# Shaping an antibody Fv against ArsR

The target is the DNA-binding transcriptional repressor ArsR, from Enterobacterales: MNENEIFKALADPTRRAIFEKLAIGSMNASALREGMQISQSAMSQHLAVLRHAGLVCEERQGVSSITKSIPRVWR

The starting antibody Fv is: VH: EVQLVQSGAEVKKPGASVKVSCKASGFTFTSYFFHWVRQRPGQGLEWIGWINADDGRTMFDPKFQGKARITVDASISTAYLELSRLRSDDTAVYYCSRDTLDYWGQGTLVTVSS VL: AVVMTQTPLSLPVTLGQPASISCKSSQSVLKIYGILLFNWFQQRPGQSPKRLIYLLSNRDSGVPDRFSGSGSGTDFTLKISRVEAEDLGVYYCWQLHDNIGTFGQGTKLEIK

The site centres on target residues E20, K21 and I24 in a helix, and on the following loop, G25 to N28. Binder residues are marked HC (heavy chain) or LC (light chain) and numbered sequentially along each chain; unmarked residues belong to ArsR. Every structure and outcome here is predicted, and none is measured. Each round changes the best design so far, called the parent.

## The CDR1 loops and their neighbours

HC F33 rests against K21, I24, G25 and M27, and LC I35 against I6, L10, F19 and target L55. Is HC F33L + LC I35L predicted to bind more strongly or more weakly than the parent? Far more weakly. No reliable pose emerges, so contacts cannot explain the loss.

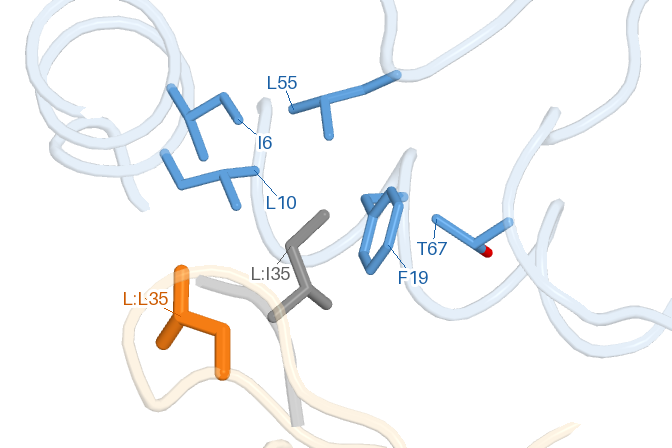
LC I35L near target I6, L10, F19 and L55, with the old side chain gray, the new one orange and target residues blue. Here and below, any dashes link polar atoms that lie close in one sampled model; a bond that most other predictions lack is treated as absent in the text.

LC I32 only grazes V73 and W74. Does LC I32Y improve recognition? Yes, predicted recognition improves, and this becomes the parent. The tyrosine merely brushes E3, while LC I35 loses contact with target F19 and L55, leaving the gain unexplained.

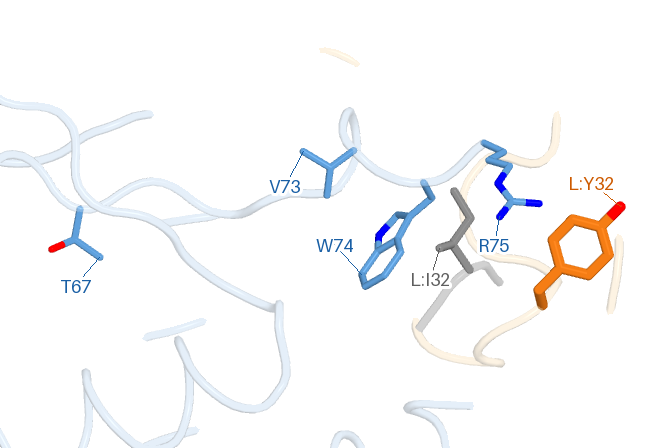
LC I32Y with target T67, V73, W74 and R75.

HC D54 lightly touches N28 and A31, and LC I35 now has no steady partner. Does HC D54Y + LC I35L disrupt association? No, modelled association is promoted, and both changes carry forward. The tyrosine packs against N28 and A31, and the leucine against target L10, F19 and L55. Better nonpolar packing at either place could account for the gain.

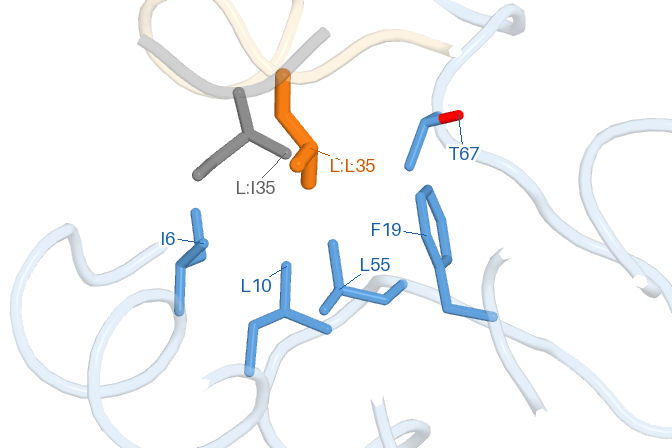
LC I35L with target I6, L10, F19 and L55.

## Around the central helix

HC T100 hydrogen-bonds to E20 and lies against E20 and I24. HC H35 skims I24, while LC S28 and LC L30 make no lasting contact. After HC H35K + HC T100Y + LC S28Y + LC L30D, is binding more or less avid? Far less avid, by prediction, with no dependable pose. Crowding near I24 is plausible, but no single change can be blamed.

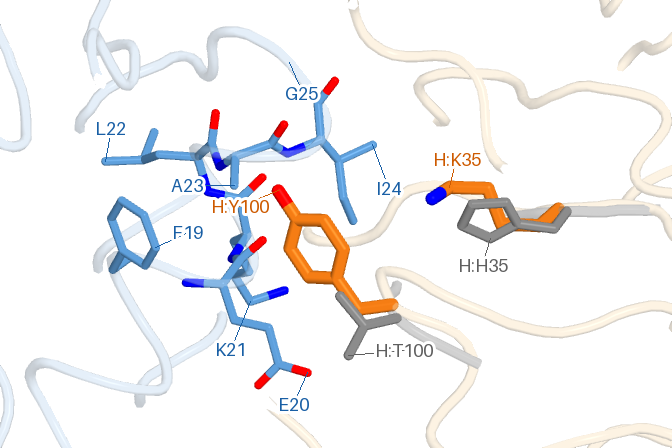
HC T100Y + HC H35K, laid onto the parent's pose, near target E20, K21 and I24.

LC L96, in CDR3, presses on I24. Is LC L96G a stronger or a weaker binder than the parent? A weaker one, as computed. Glycine barely reaches A23, and LC N99 loses its hydrogen bond to the I24 backbone. In this parent, the leucine may help seat I24.

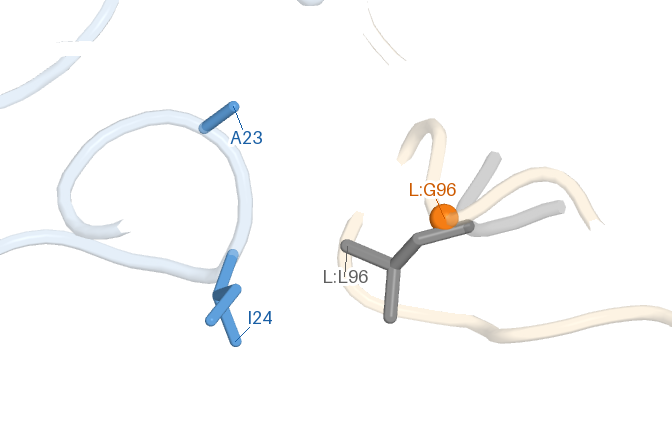
LC L96G beside target A23 and I24.

HC D99, in CDR3, forms a salt bridge with K21, and LC L35 covers target L10, F19 and L55. Does HC D99Y + LC L35M improve recognition? No, predicted recognition worsens sharply. No pose is trustworthy, but removing the charge that pairs with K21 is a likely contributor.

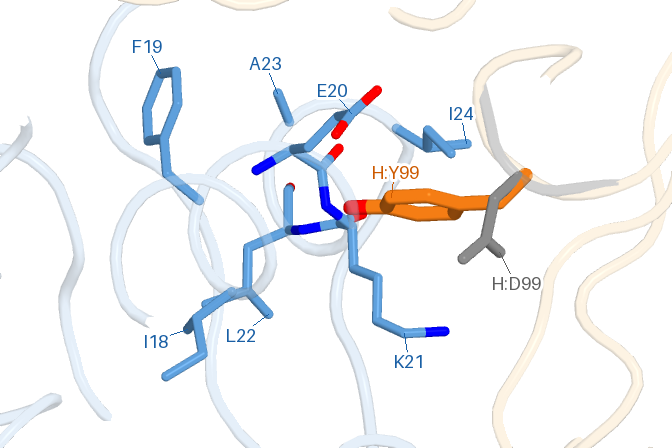
HC D99Y, laid onto the parent's pose, near target E20, K21 and I24.

HC Y54 contacts N28 and A31, LC L37 contacts E20 and A23, and framework residue LC Y54 meets E20. LC S28 has no steady partner. Does HC Y54D + LC S28L + LC L37W + LC Y54L disrupt association? Yes, modelled association is severely disrupted, and the pose is uncertain. Lost aromatic packing or an oversized tryptophan beside the helix could be responsible.

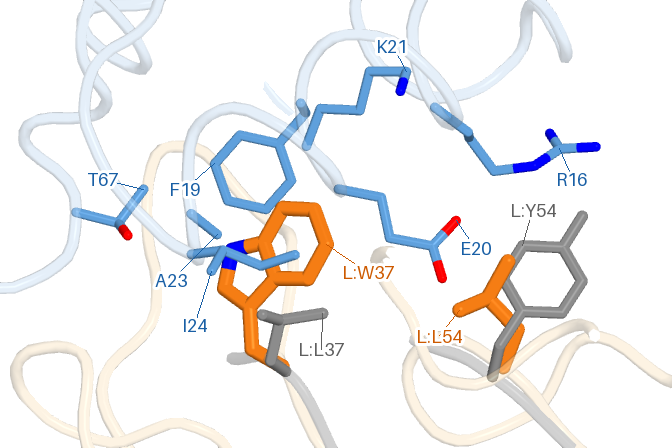
LC L37W + LC Y54L, laid onto the parent's pose, near target R16, E20 and A23.

## Both flanks of the site

HC T28 grazes E34, HC T100 hydrogen-bonds to E20, LC Y32 lies on M1 and I6, and LC L96 meets I24. After HC T28R + HC T100H + LC Y32W + LC L96V, is binding more or less avid? Apparently neither; predicted binding is about the same, so the parent stays.

In a shifted pose, the arginine pairs with E34, the histidine bonds to the E20 backbone and the tryptophan meets F19 and I70. The valine hardly reaches I24, however, and LC R51 loses its salt bridge to E20. Gains and losses may cancel.

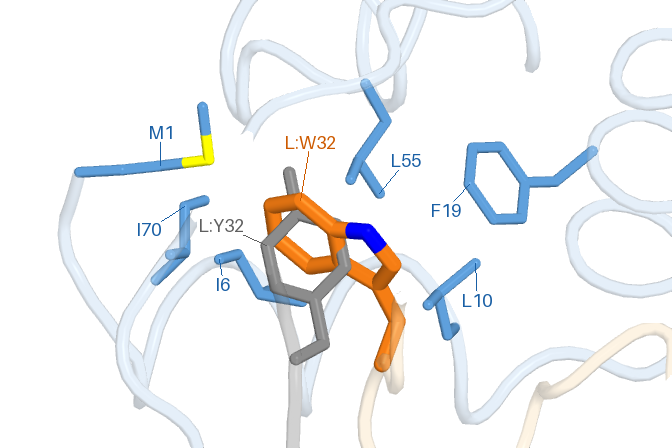
LC Y32W, with the parent laid onto the new pose, near target M1, I6, F19 and I70.

LC Y33 packs against E3. Is LC Y33R a stronger binder or a weaker one? Neither; it is predicted to bind about equally and is not kept. The arginine just brushes T67, while LC Y54 gains a hydrogen bond to R16, perhaps offsetting the lost packing.

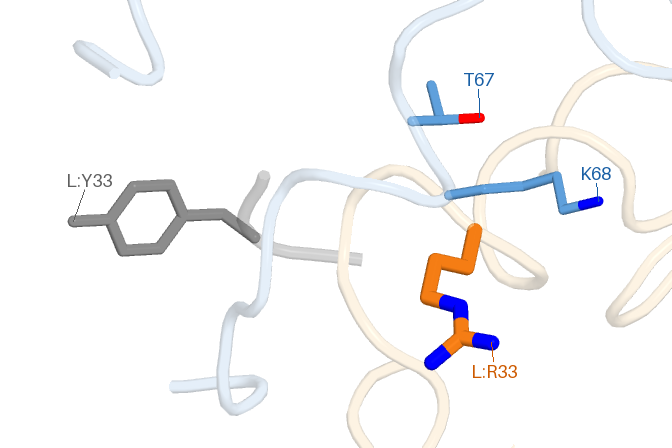
LC Y33R, with the parent laid onto the new pose, near target T67 and K68.

HC F33 sits on I24, G25 and M27, HC Y54 on N28 and A31, LC Y32 on M1 and I6, and LC Y54 on E20. Does HC F33M + HC Y54Q + LC Y32I + LC Y54R improve recognition? No, computed recognition is much worse, with no credible pose. Removing these rings together probably costs too much packing.

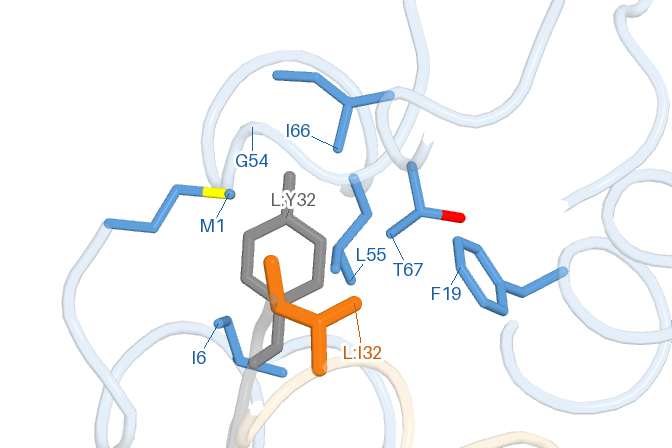
LC Y32I near target M1, I6, F19 and L55.

LC L55, in CDR2, leans on R16 and F19, and LC L96 on I24. LC K31 skims T67, and LC V29 has no stable contact. Does LC V29L + LC K31D + LC L55R + LC L96G disrupt association? No, predicted association is promoted, and this becomes the parent.

The pose shifts: LC R55 forms a salt bridge with E20, HC T100 loses its hydrogen bond there, and HC N52 gains contacts with M27 and N28. LC L29 and LC D31 make no steady contact, and LC G96 only grazes A23 and I24. The new charge pair may outweigh the glycine change, which is unfavorable alone.

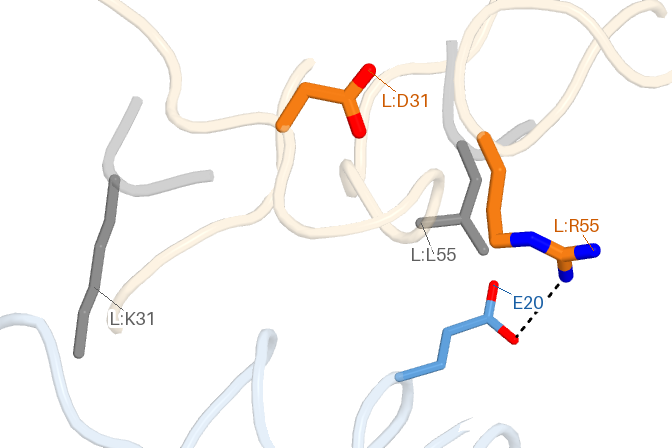
LC L55R + LC K31D, with the parent laid onto the new pose, and target E20.

## The heavy-chain face

HC Y54, in CDR2, now spans N28, S30 and A31. After HC Y54D, does the Fv bind more or less avidly? Far less avidly, the prediction suggests. Aspartate keeps only A31, the pose shifts, and HC N52 loses its contacts with the S26 backbone and M27. The ring probably supplies a broad surface that steadies this edge.

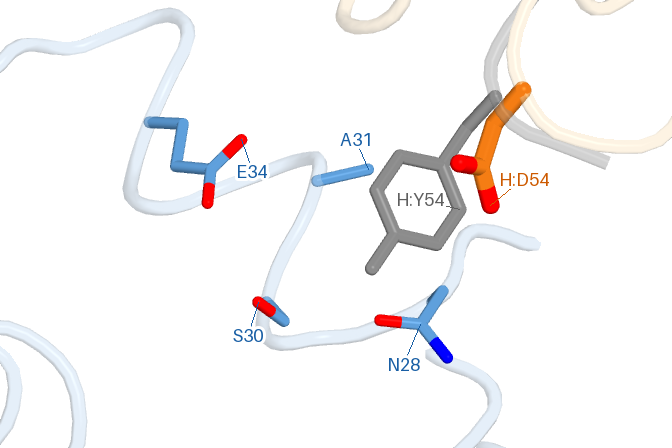
HC Y54D with target N28, S30, A31 and E34.

HC Y32 lightly touches K21 and M27. Is HC Y32W a stronger or a weaker binder than the parent? A much weaker one, by prediction. No reliable pose shows why, though the larger ring may not fit here.

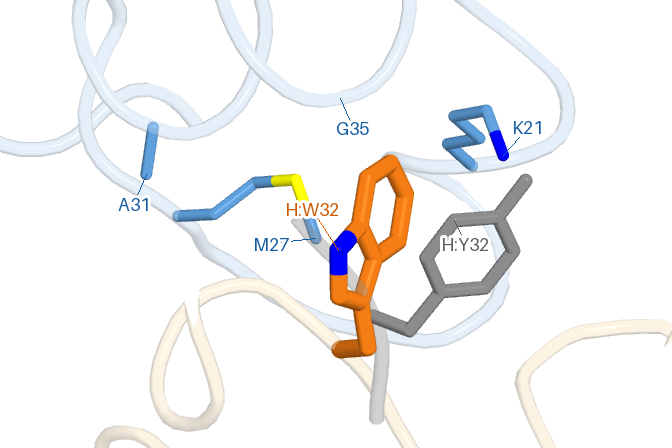
HC Y32W with target K21, M27, A31 and G35.

HC D99 pairs with K21 and also rests on I24. Does HC D99T improve recognition? No, modelled recognition worsens greatly, and no pose is convincing. Neutral threonine cannot form the salt bridge, which suggests that the charge matters and fits the earlier result with HC D99Y.

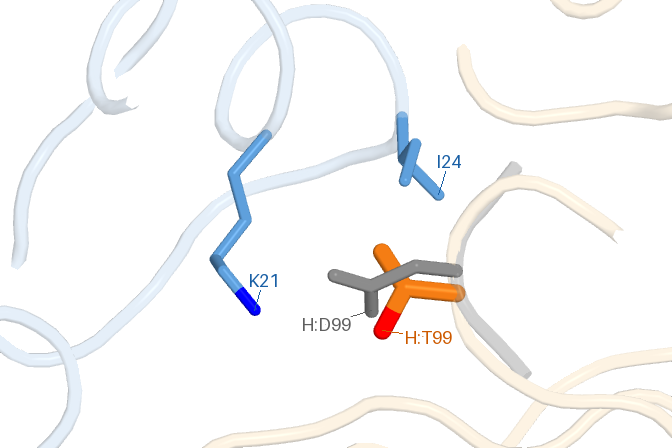
HC D99T, laid onto the parent's pose, beside target K21 and I24.

## Contacts with I24 and E20

HC F33 covers K21, I24, G25 and M27, and LC L35 covers L10, R16 and F19. LC L37 meets A23 and I24, while LC N99 shares a backbone hydrogen bond with I24. Does HC F33N + LC L35G + LC L37F + LC N99Y disrupt association? Yes, predicted association is badly disrupted, leaving no clear pose. Stripping nonpolar surface from both chains is one possible cause.

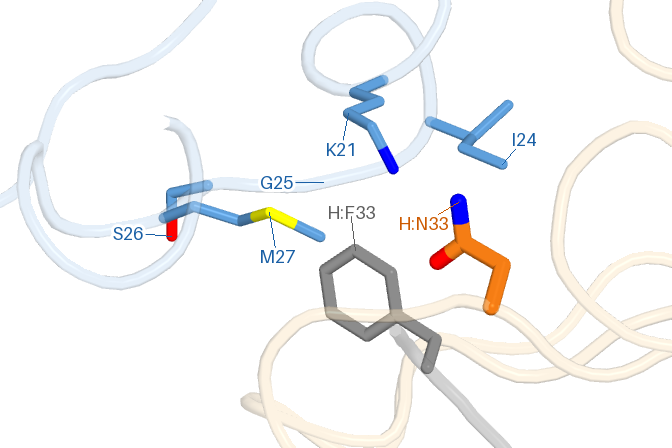
HC F33N with target K21, I24, G25 and M27.

HC H35 grazes I24, and LC G96 grazes A23 and I24. After HC H35R + LC G96T, is binding more or less avid? Less avid, as modelled. Both new residues scarcely touch the target, while HC N52 loses M27 and N28, and HC Y54 loses S30. Added bulk may nudge the heavy chain away from that loop.

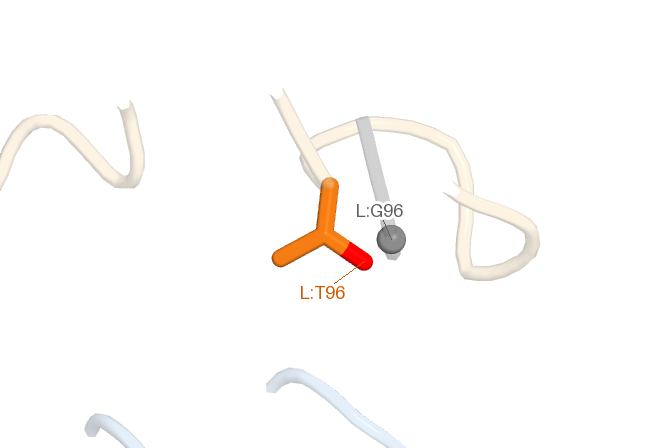
LC G96T, with no target residue close enough to draw.

LC R55 packs against E20 and forms a salt bridge with it. Is LC R55Y a stronger binder or a weaker one? A far weaker one, by prediction. Tyrosine still lies against E20 but cannot pair with its charge, and HC N52 again loses M27 and N28. Packing alone seems a poor substitute for the salt bridge.

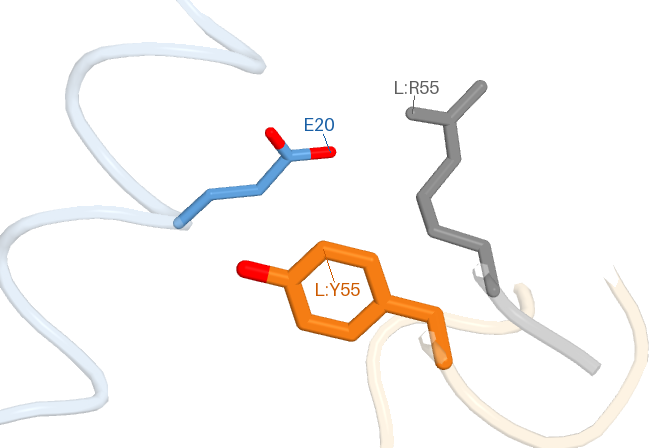
LC R55Y beside target E20.

## The whole interface

The best design is: VH: EVQLVQSGAEVKKPGASVKVSCKASGFTFTSYFFHWVRQRPGQGLEWIGWINAYDGRTMFDPKFQGKARITVDASISTAYLELSRLRSDDTAVYYCSRDTLDYWGQGTLVTVSS VL: AVVMTQTPLSLPVTLGQPASISCKSSQSLLDYYGLLLFNWFQQRPGQSPKRLIYRLSNRDSGVPDRFSGSGSGTDFTLKISRVEAEDLGVYYCWQGHDNIGTFGQGTKLEIK

It carries HC D54Y + LC V29L + LC K31D + LC I32Y + LC I35L + LC L55R + LC L96G. It is predicted to bind far better than the start, with a confidently modelled interface.

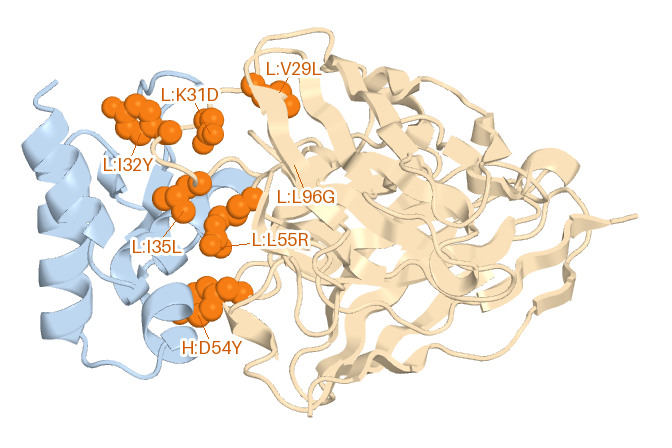
The final complex, with the target pale blue, the binder pale orange and side chains that differ from the start as orange spheres.

The predictions favor complementary charges along the central helix, with aspartate at HC 99 facing K21 and arginine at LC 55 facing E20. They also favor tyrosine at HC 54, spread over N28, S30 and A31. Single changes support each of these, as well as tyrosine over isoleucine at LC 32.

Nonpolar packing by HC F33 around I24 and M27, and by LC L35 on L10 and F19, also appears favored, although that evidence comes from combined changes. The predictions argue against neutralizing either salt bridge, shrinking HC Y54 to aspartate, enlarging HC Y32 to tryptophan, or adding bulk at HC 35 and LC 96 together.